A phenylalanine on a helix marks this binding site on the HTH hxlR-type domain-containing protein, alongside several charged side chains and a proline-rich loop between two strands.

The target sequence is: MSNYATSNLLGQVLSNECPSREILEHLTTKWSVLVLRCLSDGIHRFSELRQRIDGVSEKMLAQTLKVLEKDGFLIRTVYPVVPPKVEYQLTILGSQAAEKLNHLIGWIERNLPEIMENKQRAAPLL

The starting minibinder, 87 residues long, is: PEKLSDKELKKEFKKALKRLKKIAEKKGDEEAAKPLKMLIESIEKVPISKDLLDSVRDAIILFYSIVDSPEEEELADAAFDLFKYVR

This is the structural model for those sequences.
Amino acid sequence: MSNYATSNLLGQVLSNECPSREILEHLTTKWSVLVLRCLSDGIHRFSELRQRIDGVSEKMLAQTLKVLEKDGFLIRTVYPVVPPKVEYQLTILGSQAAEKLNHLIGWIERNLPEIMENKQRAAPLL
Amino acid sequence: PEKLSDKELKKEFKKALKRLKKIAEKKGDEEAAKPLKMLIESIEKVPISKDLLDSVRDAIILFYSIVDSPEEEELADAAFDLFKYVR
């Protein structure tokens, strides 16, 4: 391959025109991270995700699921039962992304005492 | 807080689901239209329950997957907003 794609920063997240920046943005919203964390535990119905993710509205959850499905990180399954049931699960690609994000979450949790202590030292005294 | 009686709530859901069903049928998307039709036909026949409400949510989320305009998104959002009136 010529180096034109590399010199144009294709796949380079620091470029505003790079497609990978869009994917990074999709994966790193608060709601996307939490959805991927939940689906790492297994298949979930929409209502189960809403219940588990404190503070998410139906609208925000629906938008998040649509983006992640379009990017190929999860799939939905519609069961032909009465009443209808819709479930979500990670794809292989989605599981790989969730693993990376879960490692970030784990790092945050392990370092939270130090992070909170640092924030305390920076805060103005009242 | 403004809560609706079960009868009023079923009426509001039925109206919202009918609007969504009309759009799904116009798009020829039976996967989205069928759950909406089934709920429209059944919602007055059963008590409000977690299972019914979850099925309504599922039908709306399935419709949401075929949204391709802000107007359609607003209709789906309005249907989701009805859950604010659920006890």

All structures and binding outcomes here are computed predictions, not measurements. Substitutions are in the binder, and each mutant is compared with the parent sequence, meaning the best design so far.

What does changing leucine 39 to valine in helix 2 do? Predicted binding is about the same, so the parent sequence stays. Leucine has no steady target contact, whereas valine rests against target Pro84, as binder Met38 now does. Contacts with target Val78 and Lys66 disappear elsewhere, perhaps offsetting this.

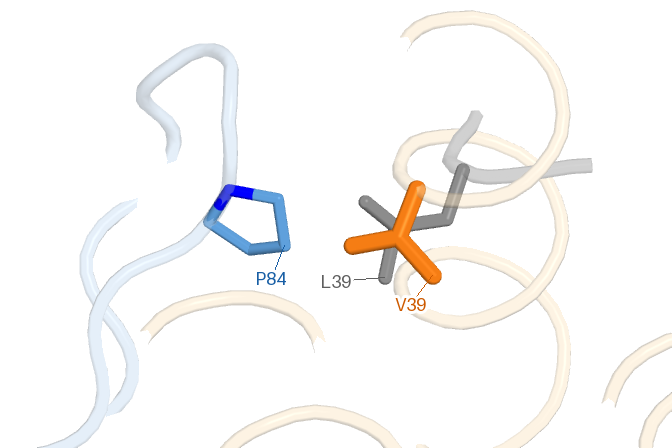
Leucine 39 to valine beside target Pro84, with the old side chain gray, the new one orange and the target blue. Only one of the repeated predictions is pictured each time, with dashes for its possible hydrogen bonds; the text goes by what most predictions agree on, which may be fewer bonds.

How do serine 55 to tryptophan and arginine 57 to phenylalanine fare in helix 3? They give a predicted loss and are dropped. In the parent sequence, Ser55 hydrogen-bonds to target Arg45, and Arg57 forms a salt bridge with target Glu58. The mutant cannot be placed reliably, so losing these polar interactions is only a possible cause.

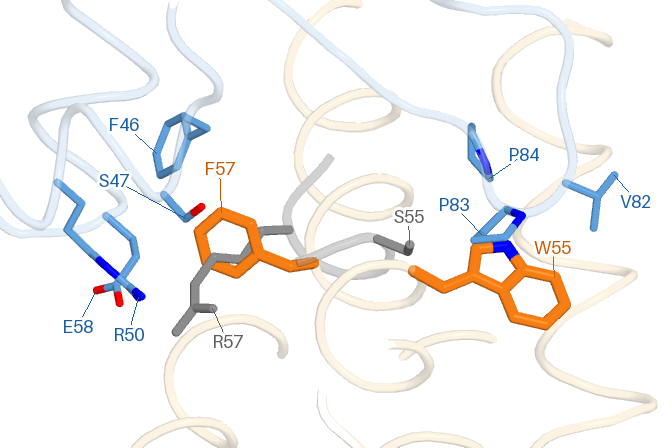
Serine 55 to tryptophan and arginine 57 to phenylalanine, with target Phe46, Glu58 and Pro83.

What about leucine 62 to lysine in helix 3, with phenylalanine 80 to tryptophan in helix 4? The predicted loss is large, and neither is kept. Leu62 originally lies against target Arg76 and Val78, and Phe80 against target Phe46, Glu58 and Ala62. Lysine near an arginine could be repelled, but there is no trustworthy model of this complex.

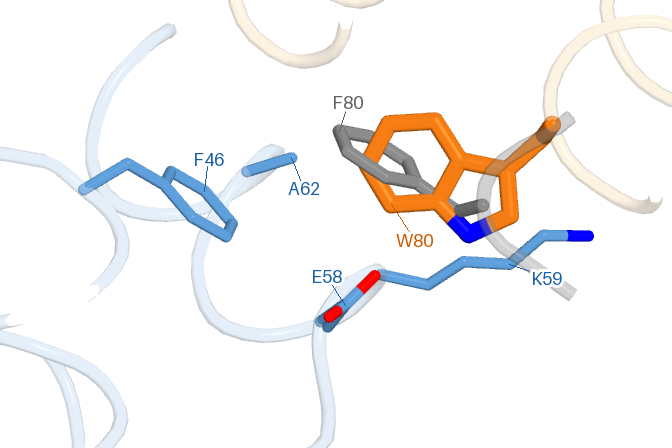
Phenylalanine 80 to tryptophan, with target Phe46, Glu58, Lys59 and Ala62.

What follows from serine 55 to threonine alone? It is predicted to weaken binding, so serine stays. Threonine keeps the hydroxyl and adds a methyl group, which suggests that space near target Arg45 and Pro83 is limited. The mutant's placement is too uncertain to confirm this.

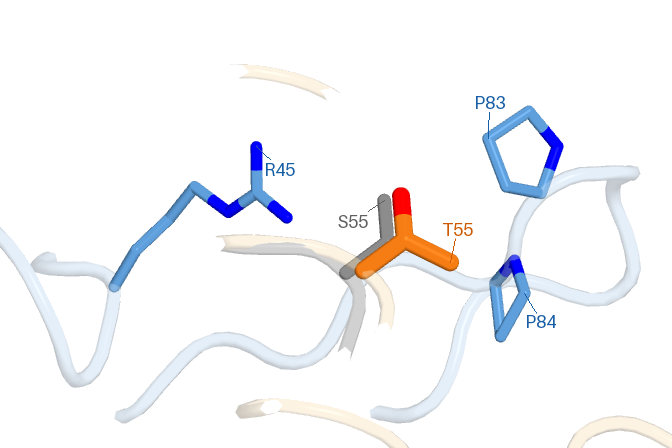
Serine 55 to threonine, with target Arg45, Pro83 and Pro84.

What if leucine 39 to valine comes with isoleucine 61 to alanine in helix 3? The predicted gain is large, and this becomes the parent sequence. Val39 again meets target Pro84. Ile61 touches target Phe46, Ala62 and Val86, while alanine reaches only Phe46. Since Val39 alone changes little, alanine appears decisive, possibly because a smaller side chain lets the helix settle more comfortably.

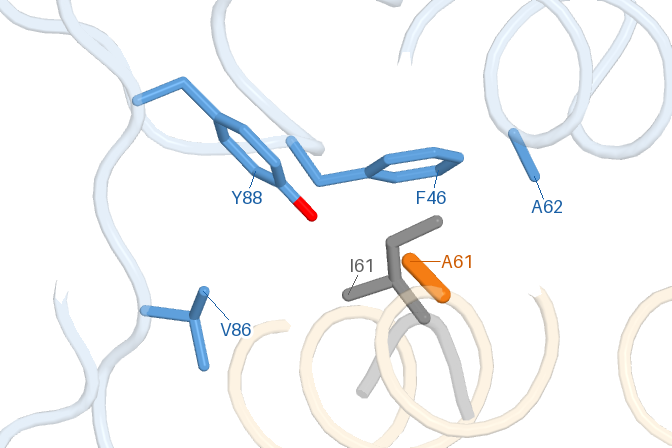
Isoleucine 61 to alanine, with target Phe46, Ala62, Val86 and Tyr88.

How does valine 46 to methionine, in a binder loop, combine with aspartate 54 to alanine in helix 3? The predicted effect is positive, and both carry forward. Methionine reaches target Pro83, whereas valine has no lasting contact. Alanine gives up aspartate's hydrogen bond to target Ser47. New nonpolar packing may outweigh that bond, though neither substitution is tested alone.

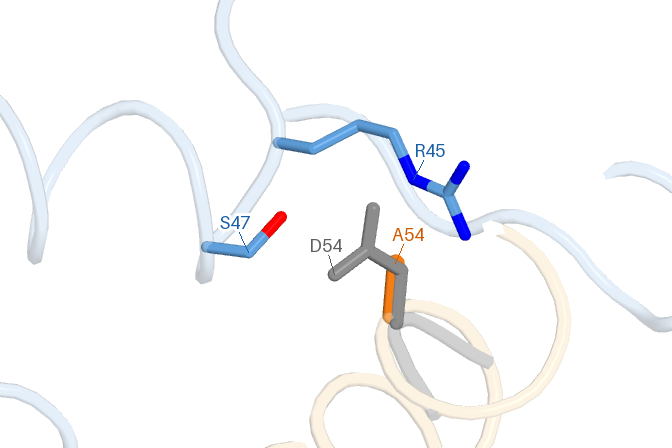
Aspartate 54 to alanine, with target Arg45 and Ser47.

Does tyrosine 64 to glutamine in helix 3 alter the outcome? The prediction stays about level, and tyrosine remains. Its ring lies across target Lys59, Ala62 and Gln63. Glutamine keeps the Ala62 contact and makes a backbone hydrogen bond to target Lys66, so the ring seems dispensable.

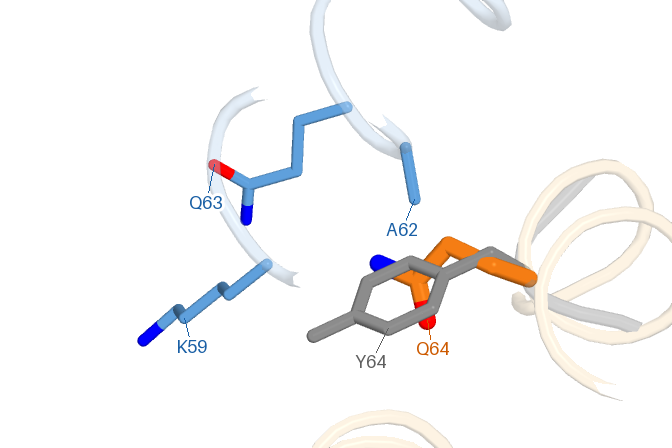
Tyrosine 64 to glutamine, with target Lys59, Ala62 and Gln63.

What comes of glutamate 73 to leucine in helix 4? Its predicted effect is neutral, and it is not adopted. The hydrogen bond to target Gln63 goes, and leucine finds no stable partner. Meanwhile, target Lys59 switches its salt bridge from binder Asp77 to Asp81, suggesting an adaptable polar edge.

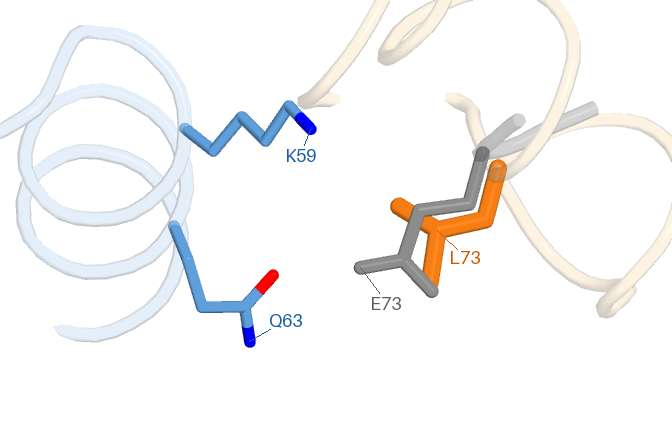
Glutamate 73 to leucine, with target Lys59 and Gln63.

Where do serine 65 to tyrosine in helix 3 and valine 67 to aspartate in the following loop lead? They are predicted to weaken binding and are set aside. Serine only grazes target Lys66, Glu69 and Arg76. Tyrosine presses against them and hydrogen-bonds to Glu69 and the backbone of target Leu65. However, binder residue 67 loses its backbone hydrogen bond to Lys66, and binder Phe80 leaves target Ala62, so the added contacts may come at the expense of the existing fit.

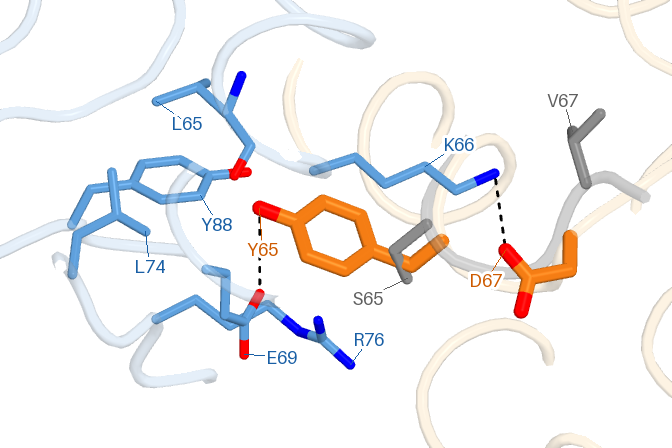
Serine 65 to tyrosine and valine 67 to aspartate, with target Leu65, Lys66, Glu69 and Arg76.

What is the effect of proline 35 to phenylalanine in helix 2? It is predicted to strengthen binding and joins the parent sequence. Proline scarcely reaches target Val78 and Pro84, whereas phenylalanine covers both, plus Lys85 and Val86. The broad ring probably suits this largely nonpolar patch. Nearby, binder Asp51 gains contact with target Pro83, while binder Ser55 lets go of Pro83 and target Arg45.

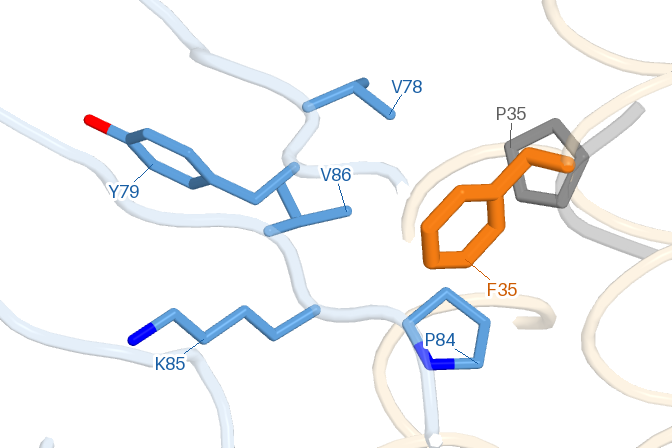
Proline 35 to phenylalanine, with target Val78, Pro84, Lys85 and Val86.

How does helix 4 take aspartate 77 to threonine with phenylalanine 80 to tryptophan? Predicted binding hardly moves, and the parent sequence stands. Threonine loses the salt bridge to target Lys59, while tryptophan keeps phenylalanine's partners and adds Lys59. This tolerance points to binder Lys62 as the likelier cause of the earlier large loss, although the backgrounds differ.

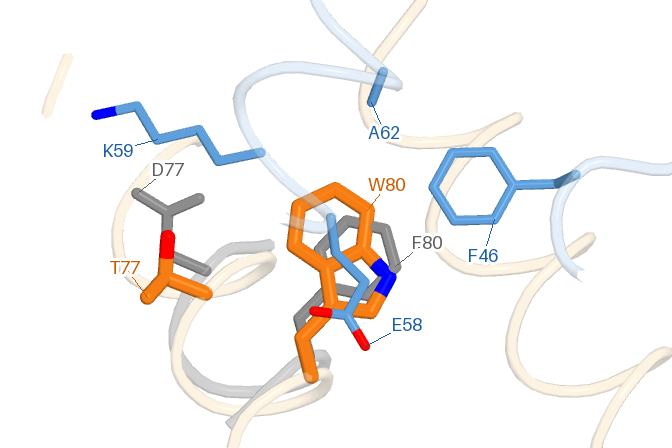
Aspartate 77 to threonine and phenylalanine 80 to tryptophan, with target Phe46, Glu58, Lys59 and Ala62.

What happens with alanine 54 to aspartate and serine 55 to alanine? There is no clear predicted change, and neither is retained. Aspartate restores the hydrogen bond to target Ser47. Ser55, by now bonded to the backbone of target Pro84, gives way to an alanine touching target Pro83. Small size may matter more here than the hydroxyl.

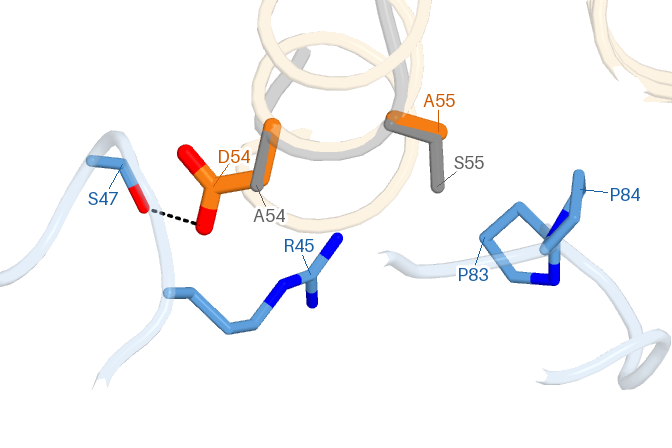
Alanine 54 to aspartate and serine 55 to alanine, with target Ser47, Pro83 and Pro84.

And tyrosine 64 to phenylalanine with serine 65 to alanine? Removing both hydroxyls is predicted to leave binding much the same, so the parent sequence continues. Phenylalanine holds target Ala62 and Gln63 and adds Lys59, which loses its salt bridge to binder Asp77. Alanine, like serine, only brushes the target.

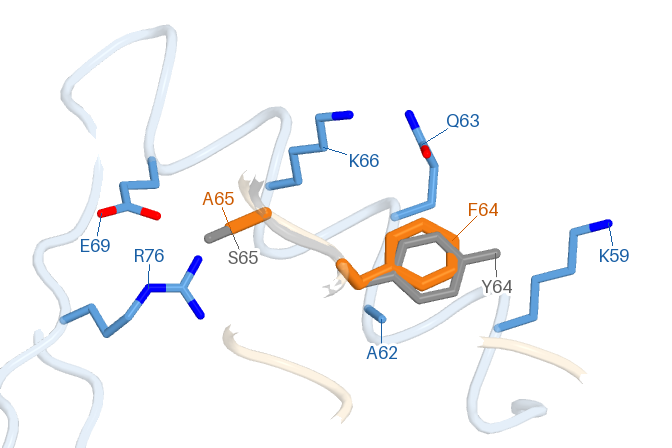
Tyrosine 64 to phenylalanine and serine 65 to alanine, with target Lys59, Ala62, Gln63 and Lys66.

What results from aspartate 58 to glutamate and serine 65 to arginine in helix 3? The predicted effect is negative, and both are discarded. Glutamate preserves aspartate's salt bridge to target Arg45 and hydrogen bond to the backbone of target Val86. Arginine pairs with target Glu69 but also lies against positively charged target Arg76. Either that repulsion or the longer glutamate could be responsible.

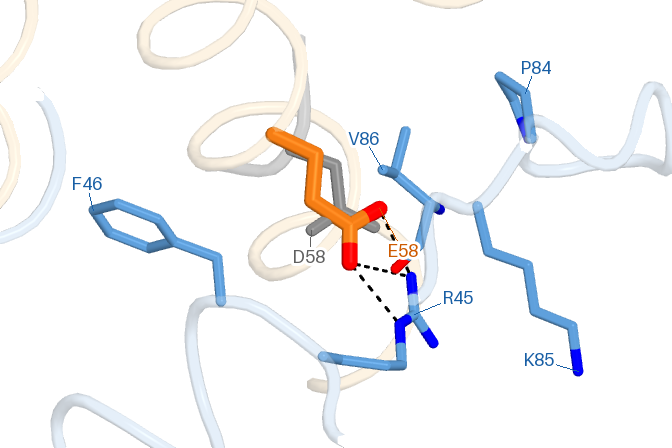
Aspartate 58 to glutamate, with target Arg45, Lys85 and Val86.

How do valine 39 to isoleucine and arginine 57 to tryptophan compare with the parent sequence? They bring a predicted loss and go no further. Isoleucine touches target Pro84 as valine does. Tryptophan spreads over target Phe46, Ser47, Arg50 and Glu58 but cannot replace arginine's salt bridge to Glu58. That is a plausible cost, though binder Glu73 also loses its bond to target Gln63.

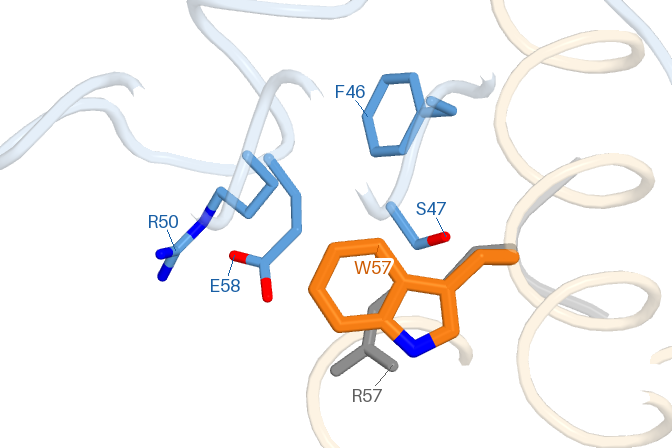
Arginine 57 to tryptophan, with target Phe46, Ser47, Arg50 and Glu58.

What does aspartate 51 to glutamate do in helix 3? Predicted binding is essentially unchanged, and aspartate stays. The longer side chain still touches target Pro83 and adds a salt bridge to target Arg45. The contacts do not explain why this brings no benefit.

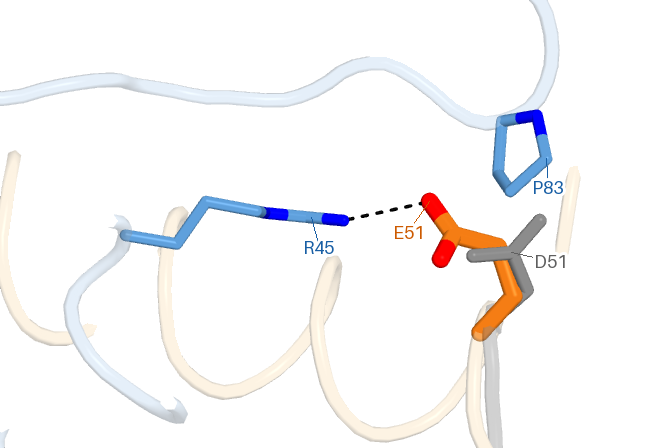
Aspartate 51 to glutamate, with target Arg45 and Pro83.

The best design overall carries Phe35, Val39, Met46, Ala54 and Ala61, with a confidently modelled interface and a large predicted gain over the start.

Its sequence is: PEKLSDKELKKEFKKALKRLKKIAEKKGDEEAAKFLKMVIESIEKMPISKDLLASVRDAIALFYSIVDSPEEEELADAAFDLFKYVR

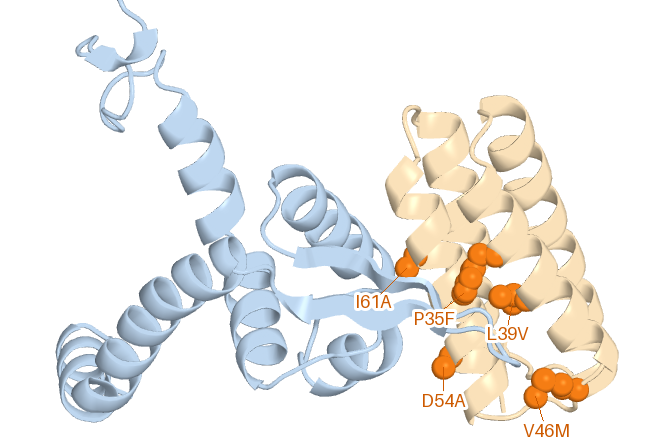
The final complex, with the target pale blue, the binder pale orange and side chains that differ from the start as orange spheres.

Against this target, the predictions favor nonpolar cover for the proline-rich loop and its strands: an aromatic ring at binder position 35, with Met38, Val39 and Met46 alongside. They favor a small residue at 61 against target Phe46, flanked by an aromatic at 80, and a small one at 55. The favored polar arrangement pairs binder Arg57 with target Glu58, and binder Asp58 with target Arg45 and the Val86 backbone.

Binder positions 51, 64, 73 and 77 appear more forgiving. The predictions disfavor threonine at 55 and isoleucine at 61. On the less certain evidence of paired substitutions, they also argue against aromatics at 57, lysine at 62 and large side chains at 55 or 65.